Improving an antibody Fv against a DUF1902 domain-containing protein

The target is a DUF1902 domain-containing protein from the Cyanobacteriota/Melainabacteria group, shown here as one chain of sequence: MTLNDPRKIYTHATNASSNETGAVLHVRYKGTSRDIALDILEVESGTADDEIKRAVAAFLDTSLDDLKLLVIERHENGNLTMRPPAVFG

The binder is an antibody Fv, made of a heavy-chain variable domain (VH) and a light-chain variable domain (VL). Residues are numbered sequentially along each chain as shown, not by an antibody numbering scheme. The starting design is: VH: EVKLLESGPGLVQPSQTLSLTCTVSGFLLTYKSLSWVRQPPGKGLEWIAAIKNTGRKQYNSALKSRLSINRDTSKSQVFLKMNSLQTEDTAIYFCTRDGGAYPFGYWGPGTMVTVSS VL: DIQMTQSPPSLSASLGDKVTITCQASQDIKDELAWYQQKPGKAPRQLIRYASTLLLGTPSRFSGSGSGRDFSFSISNVASEDIASYYCLQDYSLYTFGAGTKLEIK

The two are predicted to dock like this:
């Protein structure tokens, strides 16, 4: 049943997280996705895009040049998404 | 609160191996990179080695053959070894955190290492 | 490795002067340059990152400029608390400090 389920099962323990530590950055880059808590990056939802990219480059141990063309979307729940730009639209 | 603290032998003799430890708190070594920087008395700052949050190691090319950097993430410690000490290696040795947007934004107080016969 | 050439090695200034320190990189480092202040017996303190962005708590009389290979750091209205050594740092590829500039007040 669950072998072919495309949906991942989320842990129940995250519901006990503090509001201060709950926001994440979803990074979609080079065909992969990962979540990084904003407090690990030491950034906030309002932090400038360039500063967020520099923090992510350091965390991933990758060149800032690799991230410069990515876009950052800010969501109302405080989460962020970093992803390739949409192909024209 | 981010803190870094160096510890080392103080006085060592030429040809011996220097062993330094940086103990950190307020962050995980799997999230942030750590570097060693030294400063001979009355002279400038010299970066010597780094260990990235990924575990990747980097060395100053002029010193690389004598250096080894390692860590124990469970103890929040980074270790530096430097072989074949000479009197020119006399310096204050600092550990400093690199990570995120701020290269070397947090520093330990430094530890003095004197290489003398 | 990238070399950083910092000039001058020392400066003597009167209170209220404007002083300028330069760093030149051996290759294009974009804006990946920071400026540090170090007072005697203390660890360095970062004043400026990304060539020109002042850190919180850096007095506005400090400024930085430049990109590519040529960078400048200036102190307007030099004060007695500015007696220190100043260093540039490139972090574009590995890490390289400039040789430093010692500022004295006369």
């Amino acid at each position: 049943m669950t072998l072919n389920d495309p949906r991942k099962i989320y842990t129940h323990a995250t519901n006990a997280s503090s509001n201060e530590t709950g926001a994440v950055l979803h990074v979609r880059y080079k065909g992969t996705s990962r979540d990084i808590a904003l407090d690990i990056l030491e950034v906030e939802s309002g932090t400038a895009d360039d500063e967020i990219k520099r923090a992510v480059a350091a965390f991933l141990d990758t060149s800032l040049d690799d991230l410069k063309l990515l876009v950052i979307e800010r969501h109302e729940n405080g989460n962020l998404t970093m992803r390739p730009p949409a192909v024209f639209g | 609160e981010v803190k870094l603290l160096e510890s080392g032998p103080g006085l060592v003799q030429p040809s011996q191996t220097l062993s330094l430890t940086c103990t950190v708190s307020g962050f995980l070594l799997t999230y942030k990179s750590l570097s060693w920087v030294r400063q001979p008395p009355g002279k400038g700052l010299e970066w010597i080695a780094a260990i990235k949050n990924t575990g990747r190691k980097q060395y100053n090319s002029a010193l690389k053959s004598r250096l080894s950097i390692n860590r124990d993430t469970s103890k929040s410690q980074v270790f530096l070894k430097m072989n074949s000490l000479q009197t020119e290696d006399t310096a204050i040795y600092f550990c400093t955190r690199d990570g995120g947007a701020y290269p070397f934004g947090y520093w330990g107080p430094g530890t003095m290492v004197t290489v003398s016969s | 490795d990238i070399q950083m050439t910092q000039s001058p090695p020392s400066l003597s200034a009167s209170l209220g002067d404007k002083v300028t320190i330069t760093c030149q990189a051996s290759q294009d480092i974009k804006d990946e340059l920071a400026w540090y202040q170090q007072k005697p017996g203390k660890a360095p303190r970062q004043l400026i990152r990304y060539a020109s962005t002042l850190l919180l708590g850096t007095p506005s009389r400090f400024s930085g400029s430049g990109s590519g290979r040529d960078f400048s750091f200036s102190i307007s209205n030099v004060a007695s608390e500015d007696i220190a050594s100043y260093y540039c740092l490139q972090d574009y590829s590995l890490y390289t400090f400039g040789a430093g500039t010692k500022l004295e007040i006369k």

In the starting model, the Fv sits over a strongly charged patch of the target. Glu42 and Asp61 of the target lie in loops, while its Ile40, Glu51, Arg54, Ala58 and Phe59 lie in helices. VH covers the two loops. In CDR-H1, Tyr31 packs against the target's Ile40 and Phe59, and Lys32 forms a salt bridge with Glu42 and a hydrogen bond to the backbone of Ile40. In CDR-H2, Lys52, Thr54 and Arg56 all meet Asp61, and Asn53 hydrogen-bonds to the backbone of Phe59. In CDR-H3, Arg97 pairs with Glu42. VL works around the target's Arg54, which pairs with Asp31 and Glu32 of CDR-L1 and packs with Tyr50 of CDR-L2. The framework residue Arg49 of VL pairs with the target's Glu51.

Every effect reported here rests on how a structure prediction model scores the interface; the structures are modelled too, and nothing is measured. Each step tests one or more mutations on the reference, meaning the best design so far. A variant predicted to bind better becomes the new reference; otherwise the reference stays.

Q: Is it true, as my colleague thinks, that the variant with aspartate in place of Thr54 and alanine in place of Gly99 in VH, and tyrosine in place of Arg49 in VL, binds the target more poorly than the reference? I would value your opinion.
A: Yes, your colleague is right: the predicted binding is much weaker, and the reference stays. VH Thr54 hydrogen-bonds to and packs on the target's Asp61, but Asp54 keeps no steady contact. VL Arg49 loses its salt bridge with the target's Glu51 when it becomes tyrosine. VH residue 99 makes only slight contact either way. Putting an acid near the acidic Asp61 is a likely handicap, though the three mutations cannot be separated.

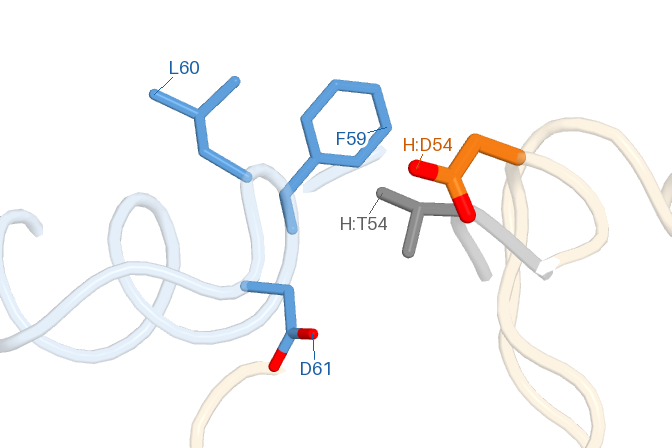
Close-up of aspartate in place of VH Thr54, with the old side chain in gray, the new one in orange and the target's Phe59, Leu60 and Asp61 in blue. The close-ups each come from a single predicted structure, whose polar contacts are dashed; the text follows the consensus of the predictions, so the two can differ.

Q: Characterise the binding outcome of tryptophan in place of Lys32 and arginine in place of Lys52 in VH, with threonine in place of Tyr92 in VL.
A: Severely impaired binding, by prediction; the reference stays. VH Lys32 pairs with the target's Glu42 and bonds to the backbone of Ile40, VH Lys52 packs on Asp61, and VL Tyr92, in CDR-L3, lightly touches Asp65. The model does not settle on a reliable placement for the variant, so its new contacts cannot be read. Tryptophan is large and uncharged, so it cannot replace the lysine's charge beside Glu42, which may be part of the problem.

Q: Is the variant with valine in place of Lys32 and methionine in place of Gly100 in VH, and asparagine in place of Arg49 in VL, a weaker or stronger partner for the target?
A: Much weaker, it appears from the prediction, and the reference stays. Two basic residues are lost together: VH Lys32, which pairs with the target's Glu42, and VL Arg49, which pairs with its Glu51. VH Gly100, in CDR-H3, only grazes the target's Arg54, Ala55 and Ala58. The variant has no dependable modelled pose. Losing two positive charges opposite acids plausibly hurts, but the share of each mutation is unknown.

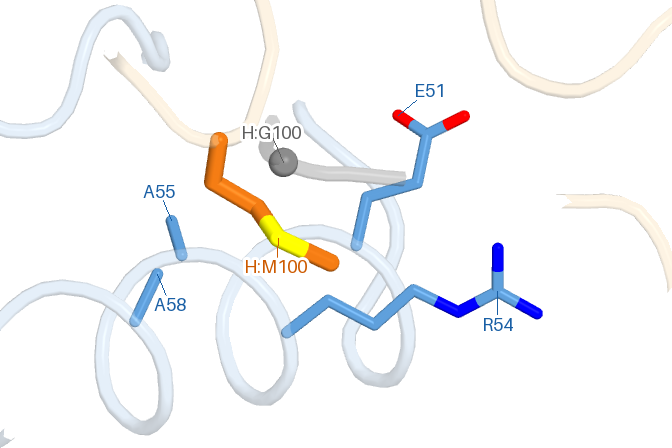
Close-up of methionine in place of VH Gly100, with the target's Glu51, Arg54, Ala55 and Ala58.

Q: Would one anticipate the variant with phenylalanine in place of Tyr31, glycine in place of Lys52 and methionine in place of Asn53, all in VH, to bind the target less well than the reference?
A: Yes, the predicted binding is far weaker, and the reference stays. Before the change, Tyr31 packs on the target's Ile40 and Phe59, Lys52 packs on Asp61, and Asn53 hydrogen-bonds to the backbone of Phe59. The model gives no trustworthy pose afterwards. Methionine's side chain is a poor substitute for asparagine's in hydrogen bonding, and glycine has no side chain to reach Asp61; either could contribute.

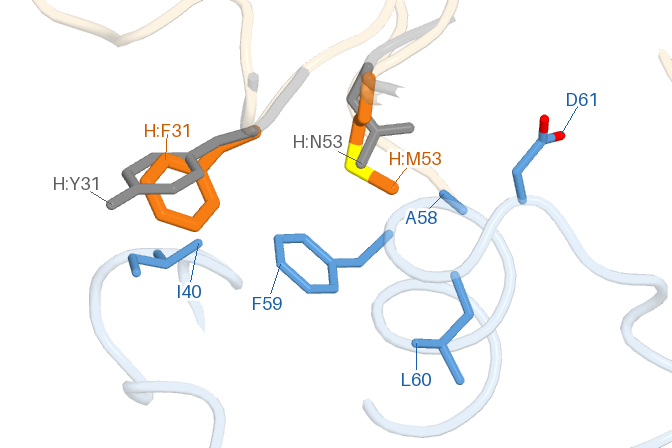
Close-up of phenylalanine in place of VH Tyr31 and methionine in place of VH Asn53, laid onto the earlier design's pose, with the target's Ile40, Ala58, Phe59, Leu60 and Asp61.

Q: Is it true, as my colleague thinks, that the variant with histidine in place of Tyr31, lysine in place of Gly99 and glycine in place of Ala101, all in VH, binds the target more poorly than the reference? I would value your opinion.
A: No, it is predicted to bind more strongly, and it becomes the new reference. His31 still packs on the target's Ile40 and Phe59. In CDR-H3, Lys99 lightly touches Glu42, and the backbone of Gly101 now hydrogen-bonds to Arg54. The backbone of the unchanged Gly100 gains a bond to Glu42 as the whole pose shifts. A basic residue near Glu42 is a sensible fit, but the gain belongs to the three mutations jointly.

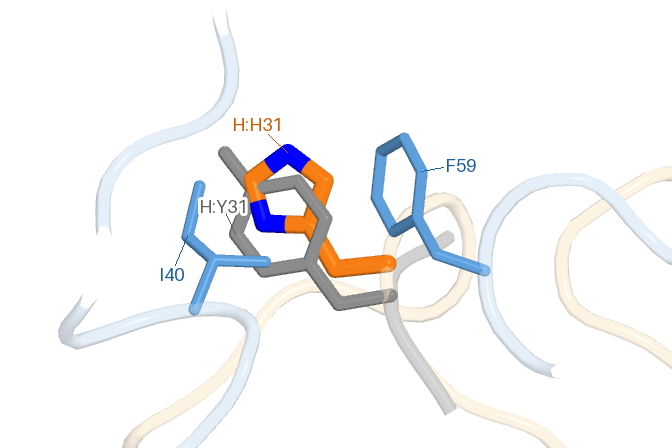
Close-up of histidine in place of VH Tyr31, with the target's Ile40 and Phe59.

Q: Characterise the binding outcome of serine in place of Gly100, proline in place of Gly101 and isoleucine in place of Tyr106, all in CDR-H3 of VH.
A: Impaired binding is predicted, so the reference stays. Ser100 keeps the backbone hydrogen bond to the target's Glu42. Pro101 exchanges Gly101's backbone bond to Arg54 for packing on Arg54 and Ala55. Tyr106 hydrogen-bonds to Glu42, while Ile106 makes no steady contact. Isoleucine's side chain cannot hydrogen-bond, which fits the loss, although the proline may matter as well.

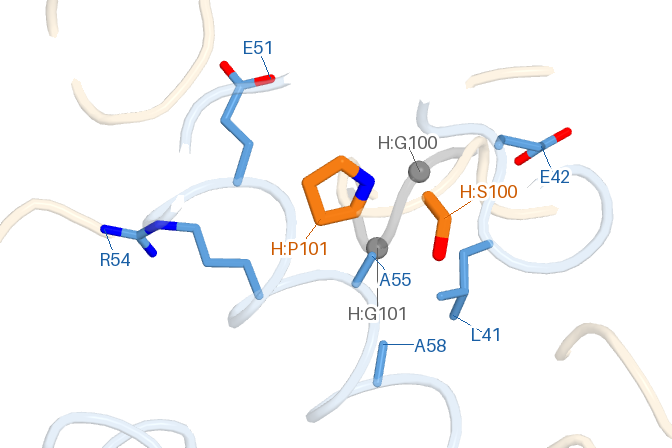
Close-up of serine in place of VH Gly100 and proline in place of VH Gly101, with the target's Leu41, Glu42, Glu51, Arg54, Ala55 and Ala58.

Q: Is the variant with leucine in place of Lys57 in VH, and aspartate in place of Tyr50 and glutamine in place of Leu55 in VL, a weaker or stronger partner for the target?
A: Stronger, it appears from the prediction, and it becomes the new reference. VL Tyr50 packs on the target's Arg54; VL Asp50 forms a salt bridge with it instead, though it also lies near the target's own Asp50, a like charge. VL Arg49 gains a salt bridge with that target Asp50. VH residue 57 and VL residue 55 have no steady contact before or after. An acid facing Arg54 is a plausible source of the gain, but no variant isolates it.

Q: Would one anticipate the variant with tyrosine in place of Asn53, leucine in place of Gly101 and leucine in place of Tyr102, all in VH, to bind the target less well than the reference?
A: Yes, the predicted binding is far weaker, and the reference stays. Asn53 hydrogen-bonds to the backbone of the target's Phe59, Gly101 lightly touches Arg54, Ala55 and Ala58, and Tyr102 packs on Glu51 and Arg54. The variant's modelled pose is too uncertain to show what replaces these contacts. Leucine lacks tyrosine's aromatic ring and hydroxyl, a possible but unproven reason.

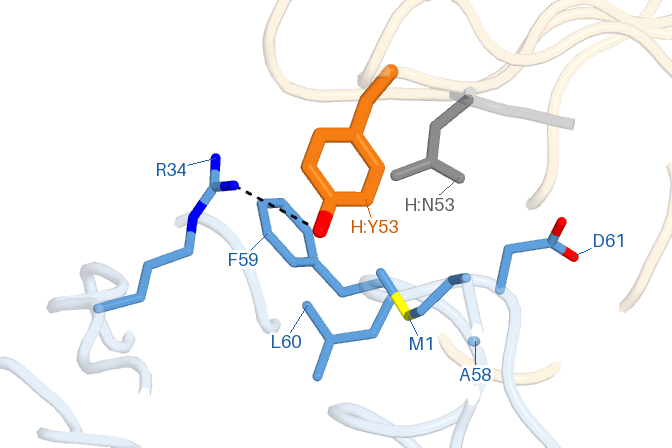
Close-up of tyrosine in place of VH Asn53, with the target's Met1, Arg34, Ala58, Phe59, Leu60 and Asp61.

Q: Is it true, as my colleague thinks, that the variant with lysine in place of Arg49 in VL binds the target more poorly than the reference? I would value your opinion.
A: No, stronger binding is predicted, and this variant becomes the new reference. Arg49 pairs with the target's Asp50 and Glu51; Lys49 keeps the salt bridge and packing with Glu51 but gives up the one with Asp50. VL Asp50 is also no longer close to the target's Asp50, so relief of that like-charge contact may help. The contact list alone, one salt bridge shorter, does not clearly explain the gain.

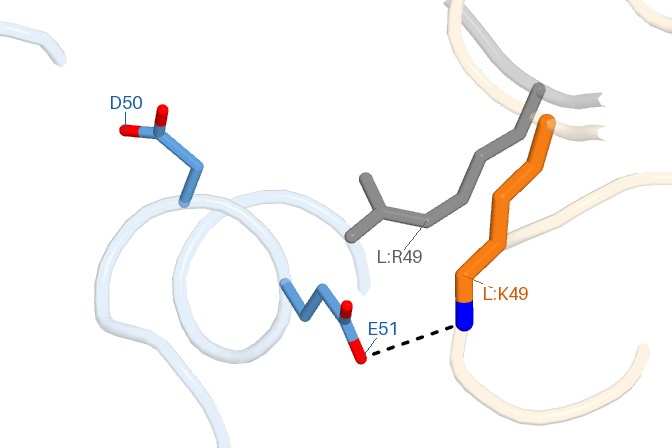
Close-up of lysine in place of VL Arg49, with the target's Asp50 and Glu51.

Q: Characterise the binding outcome of arginine in place of Glu32 in VL.
A: Essentially unchanged binding is predicted, so the reference stays. This CDR-L1 glutamate forms a salt bridge with the target's Arg54. Arginine puts a like charge there but packs on Arg54. That packing may offset the lost attraction; charge alone would suggest a poorer result.

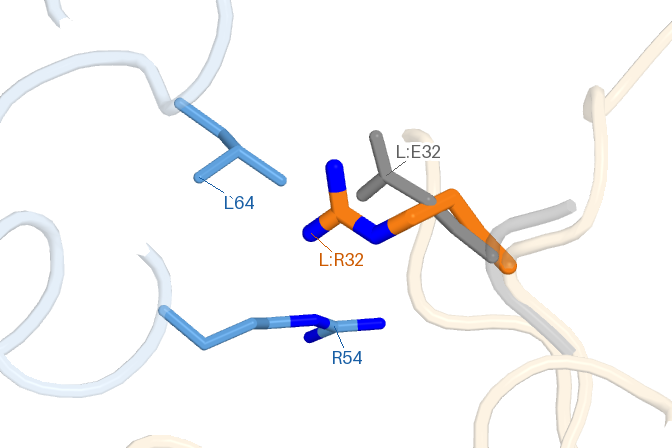
Close-up of arginine in place of VL Glu32, with the target's Arg54 and Leu64.

Q: Is the variant with valine in place of Tyr102 in VH a weaker or stronger partner for the target?
A: Much weaker, it appears from the prediction, and the reference stays. Tyr102, in CDR-H3, packs on the target's Glu51 and Arg54, whereas Val102 has only a slight contact with Glu51. Elsewhere, VH His31 stops packing on Phe59, and VL Glu32 loses its salt bridge with Arg54 and ends up near the acidic Asp65. This is a single mutation, so the predicted loss traces to it; valine's smaller, non-aromatic side chain probably covers too little.

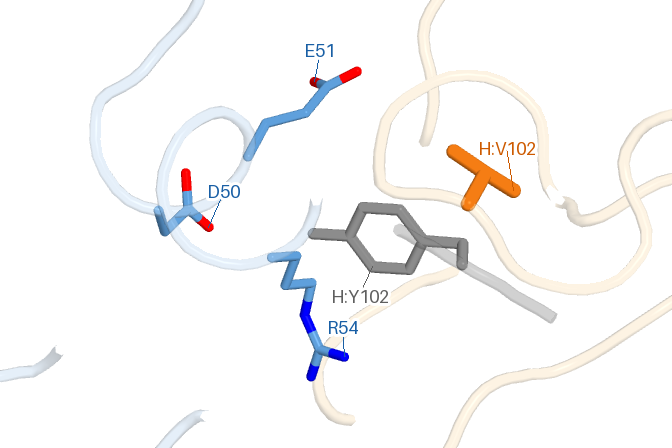
Close-up of valine in place of VH Tyr102, with the target's Asp50, Glu51 and Arg54.

Q: Would one anticipate the variant with threonine in place of Gly100, threonine in place of Tyr102 and glycine in place of Pro103, all in VH, to bind the target less well than the reference?
A: Yes, the predicted binding is weaker, and the reference stays. Thr100 hydrogen-bonds to and packs on the target's Glu51, but Gly100's backbone bond to Glu42 is gone. Thr102 packs only on Arg54, and the slight touch of Pro103 on Arg54 disappears. VH Thr54 also loses its contacts with Asp61. Threonine is smaller than tyrosine and not aromatic, which may explain part of the loss.

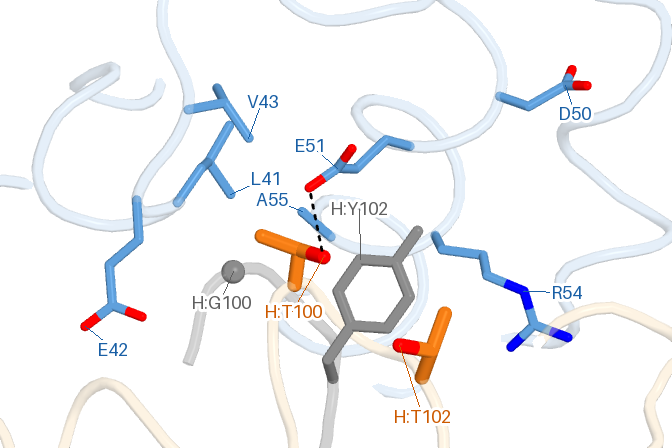
Close-up of threonine in place of VH Gly100 and VH Tyr102, with the target's Leu41, Glu42, Val43, Asp50, Glu51, Arg54 and Ala55.

Q: Is it true, as my colleague thinks, that the variant with tyrosine in place of Lys32 and proline in place of Tyr102 in VH, and serine in place of Asp91 in VL, binds the target more poorly than the reference? I would value your opinion.
A: Yes, your colleague is right, and the predicted loss is large; the reference stays. VH Lys32 pairs with the target's Glu42, VH Tyr102 packs on Glu51 and Arg54, and VL Asp91, in CDR-L3, pairs with Arg54. No reliable pose emerges for the variant. Two charged partners are replaced by neutral residues, a likely but unseparated cause.

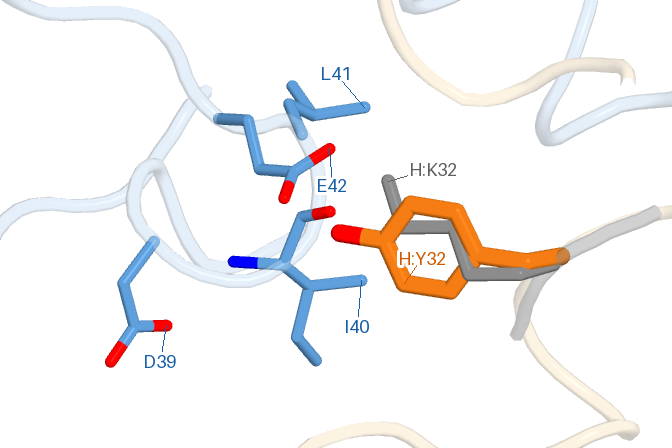
Close-up of tyrosine in place of VH Lys32, laid onto the earlier design's pose, with the target's Asp39, Ile40, Leu41 and Glu42.

Q: Characterise the binding outcome of proline in place of Tyr102 in VH, with serine in place of both Lys30 and Asp91 in VL.
A: Severely impaired binding, by prediction; the reference stays. All three new residues lack steady contact with the target. Gone are the packing of VH Tyr102 on Glu51 and Arg54, the salt bridge of VL Lys30 with Asp65, and that of VL Asp91 with Arg54. VL Asp31 gains a salt bridge with Arg54, evidently not enough to compensate. Serine carries no charge, so it cannot restore either lost pairing.

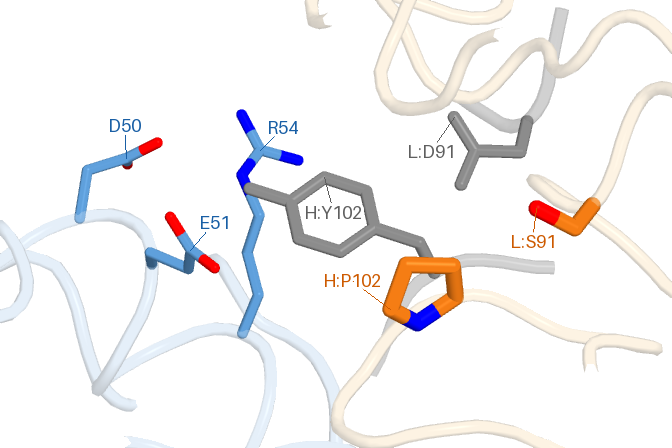
Close-up of proline in place of VH Tyr102 and serine in place of VL Asp91, with the target's Asp50, Glu51 and Arg54.

Q: Is the variant with tyrosine in place of Lys32 and proline in place of Tyr102 in VH, and serine in place of Lys30 in VL, a weaker or stronger partner for the target?
A: Much weaker, it appears from the prediction, and the reference stays. The two lysines pair with acids on the target, VH Lys32 with Glu42 and VL Lys30 with Asp65, while VH Tyr102 packs on Glu51 and Arg54. The model again offers no firm pose. Removing two positive charges from an acidic surface is a reasonable explanation, shared with the loss of the tyrosine.

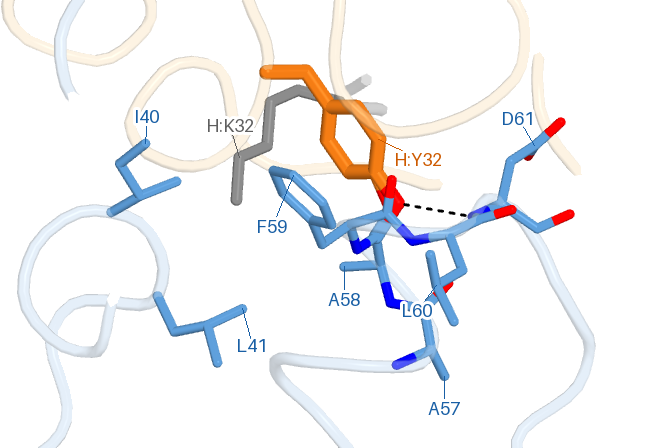
Close-up of tyrosine in place of VH Lys32, with the target's Ile40, Leu41, Ala57, Ala58, Phe59, Leu60 and Asp61.

Q: Would one anticipate the variant with tyrosine in place of Gly101 and aspartate in place of Tyr102 in VH, and tyrosine in place of Asp91 in VL, to bind the target less well than the reference?
A: Yes, the predicted binding is far weaker, and the reference stays. VH Tyr101 makes new contacts, with a hydrogen bond to the target's Glu51 and packing on Glu51, Arg54 and Ala55. VH Asp102 and VL Tyr91, however, hold nothing steadily. The pose shifts, and VL Lys30 loses its salt bridge with Asp65. An aromatic residue at 101 does not seem to make up for what is lost around it.

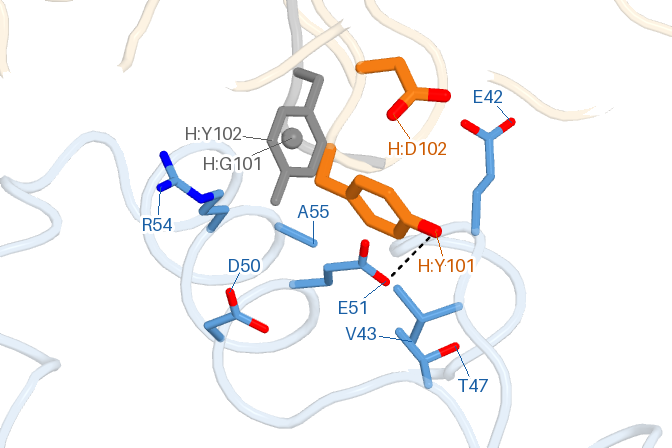
Close-up of tyrosine in place of VH Gly101 and aspartate in place of VH Tyr102, with the target's Glu42, Val43, Thr47, Asp50, Glu51, Arg54 and Ala55.

Q: Is it true, as my colleague thinks, that the variant with tyrosine in place of Lys32 in VH binds the target more poorly than the reference? I would value your opinion.
A: Yes, your colleague is right: the predicted binding is much weaker, and the reference stays. Lys32 forms a salt bridge with the target's Glu42 and hydrogen-bonds to the backbone of Ile40. With tyrosine there, the modelled pose is no longer dependable. As the only mutation, it accounts for the whole predicted loss, and the missing positive charge is the likeliest reason.

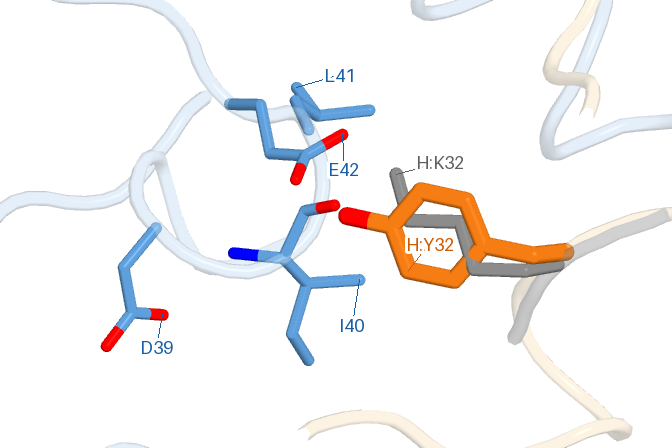
Close-up of tyrosine in place of VH Lys32, laid onto the earlier design's pose, with the target's Asp39, Ile40, Leu41 and Glu42.

Q: Characterise the binding outcome of arginine in place of Lys52 and aspartate in place of Pro103 in VH, with tyrosine in place of Asp91 in VL.
A: Impaired binding is predicted, and the reference stays. VH Arg52 packs on the target's Asp61 as Lys52 does and adds a salt bridge. VH Asp103 has no steady contact, and VL Tyr91 only grazes Arg54, where Asp91 forms a salt bridge. The pose shifts, costing VH Gly100 its backbone bond to Glu42. Losing the acid opposite Arg54 may outweigh the gain at Asp61, but the mutations are not separated.

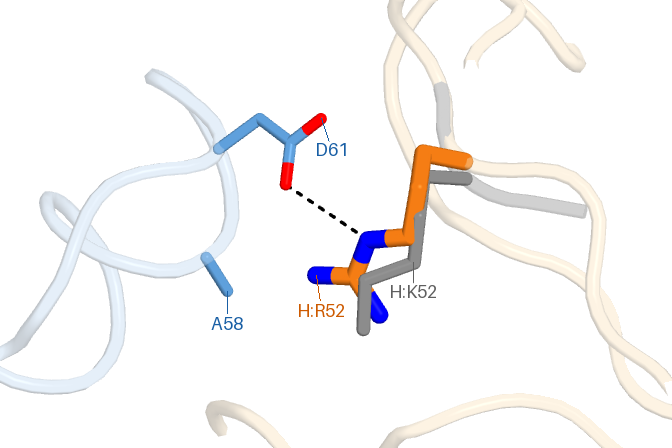
Close-up of arginine in place of VH Lys52, with the target's Ala58 and Asp61.

The best design overall is therefore the reference set by lysine in place of VL Arg49, with predicted binding far stronger than the starting design's. It carries histidine 31, leucine 57, lysine 99 and glycine 101 in VH, and lysine 49, aspartate 50 and glutamine 55 in VL. Its sequence is: VH: EVKLLESGPGLVQPSQTLSLTCTVSGFLLTHKSLSWVRQPPGKGLEWIAAIKNTGRLQYNSALKSRLSINRDTSKSQVFLKMNSLQTEDTAIYFCTRDKGGYPFGYWGPGTMVTVSS VL: DIQMTQSPPSLSASLGDKVTITCQASQDIKDELAWYQQKPGKAPRQLIKDASTLQLGTPSRFSGSGSGRDFSFSISNVASEDIASYYCLQDYSLYTFGAGTKLEIK

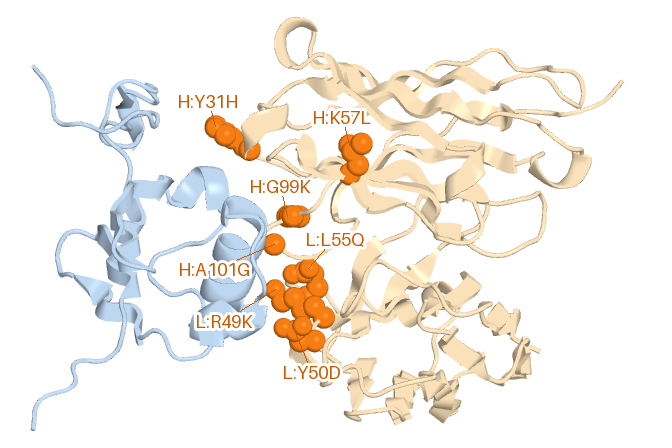
The whole final complex, with the target in pale blue, the binder in pale orange and the side chains that differ from the start as orange spheres.

What does this target want from a binder? The predictions favor matching its charges: basic side chains opposite Glu42, Glu51, Asp61 and Asp65, and acidic ones around Arg54.

Two VH positions stand out. Residue 32 should stay lysine, facing Glu42: tyrosine alone is predicted to be very damaging, and tryptophan and valine fare badly in combinations. Residue 102 should stay tyrosine, packed on Glu51 and Arg54: valine alone is predicted to be very damaging, and leucine, threonine, proline and aspartate all appear in variants that are predicted to be weaker.

In VL, residue 49 favors lysine, which is predicted to improve on arginine by itself; tyrosine and asparagine there occur only in combinations predicted to be much weaker. Aspartate at 50 belongs to an improved combination, and aspartate at 91 is best kept, with less certainty. Lysine 30 also looks worth keeping opposite Asp65, though it is never tested alone. Residue 32 is forgiving, since glutamate and arginine come out about equal.

The remaining advice is more tentative, because it comes from combined mutations. In VH, keep Lys52, Asn53 and Thr54 near Asp61 and Phe59, and avoid an acid at 54. Keep glycine at 100 and 101, since every bulkier replacement tried in the improved designs comes with a predicted loss of binding. Histidine at 31 suits an improved design, but its own contribution is unknown. VH Arg56 and Arg97 pair with Asp61 and Glu42 in both the starting and final models, yet they are never varied, so their importance is only inferred.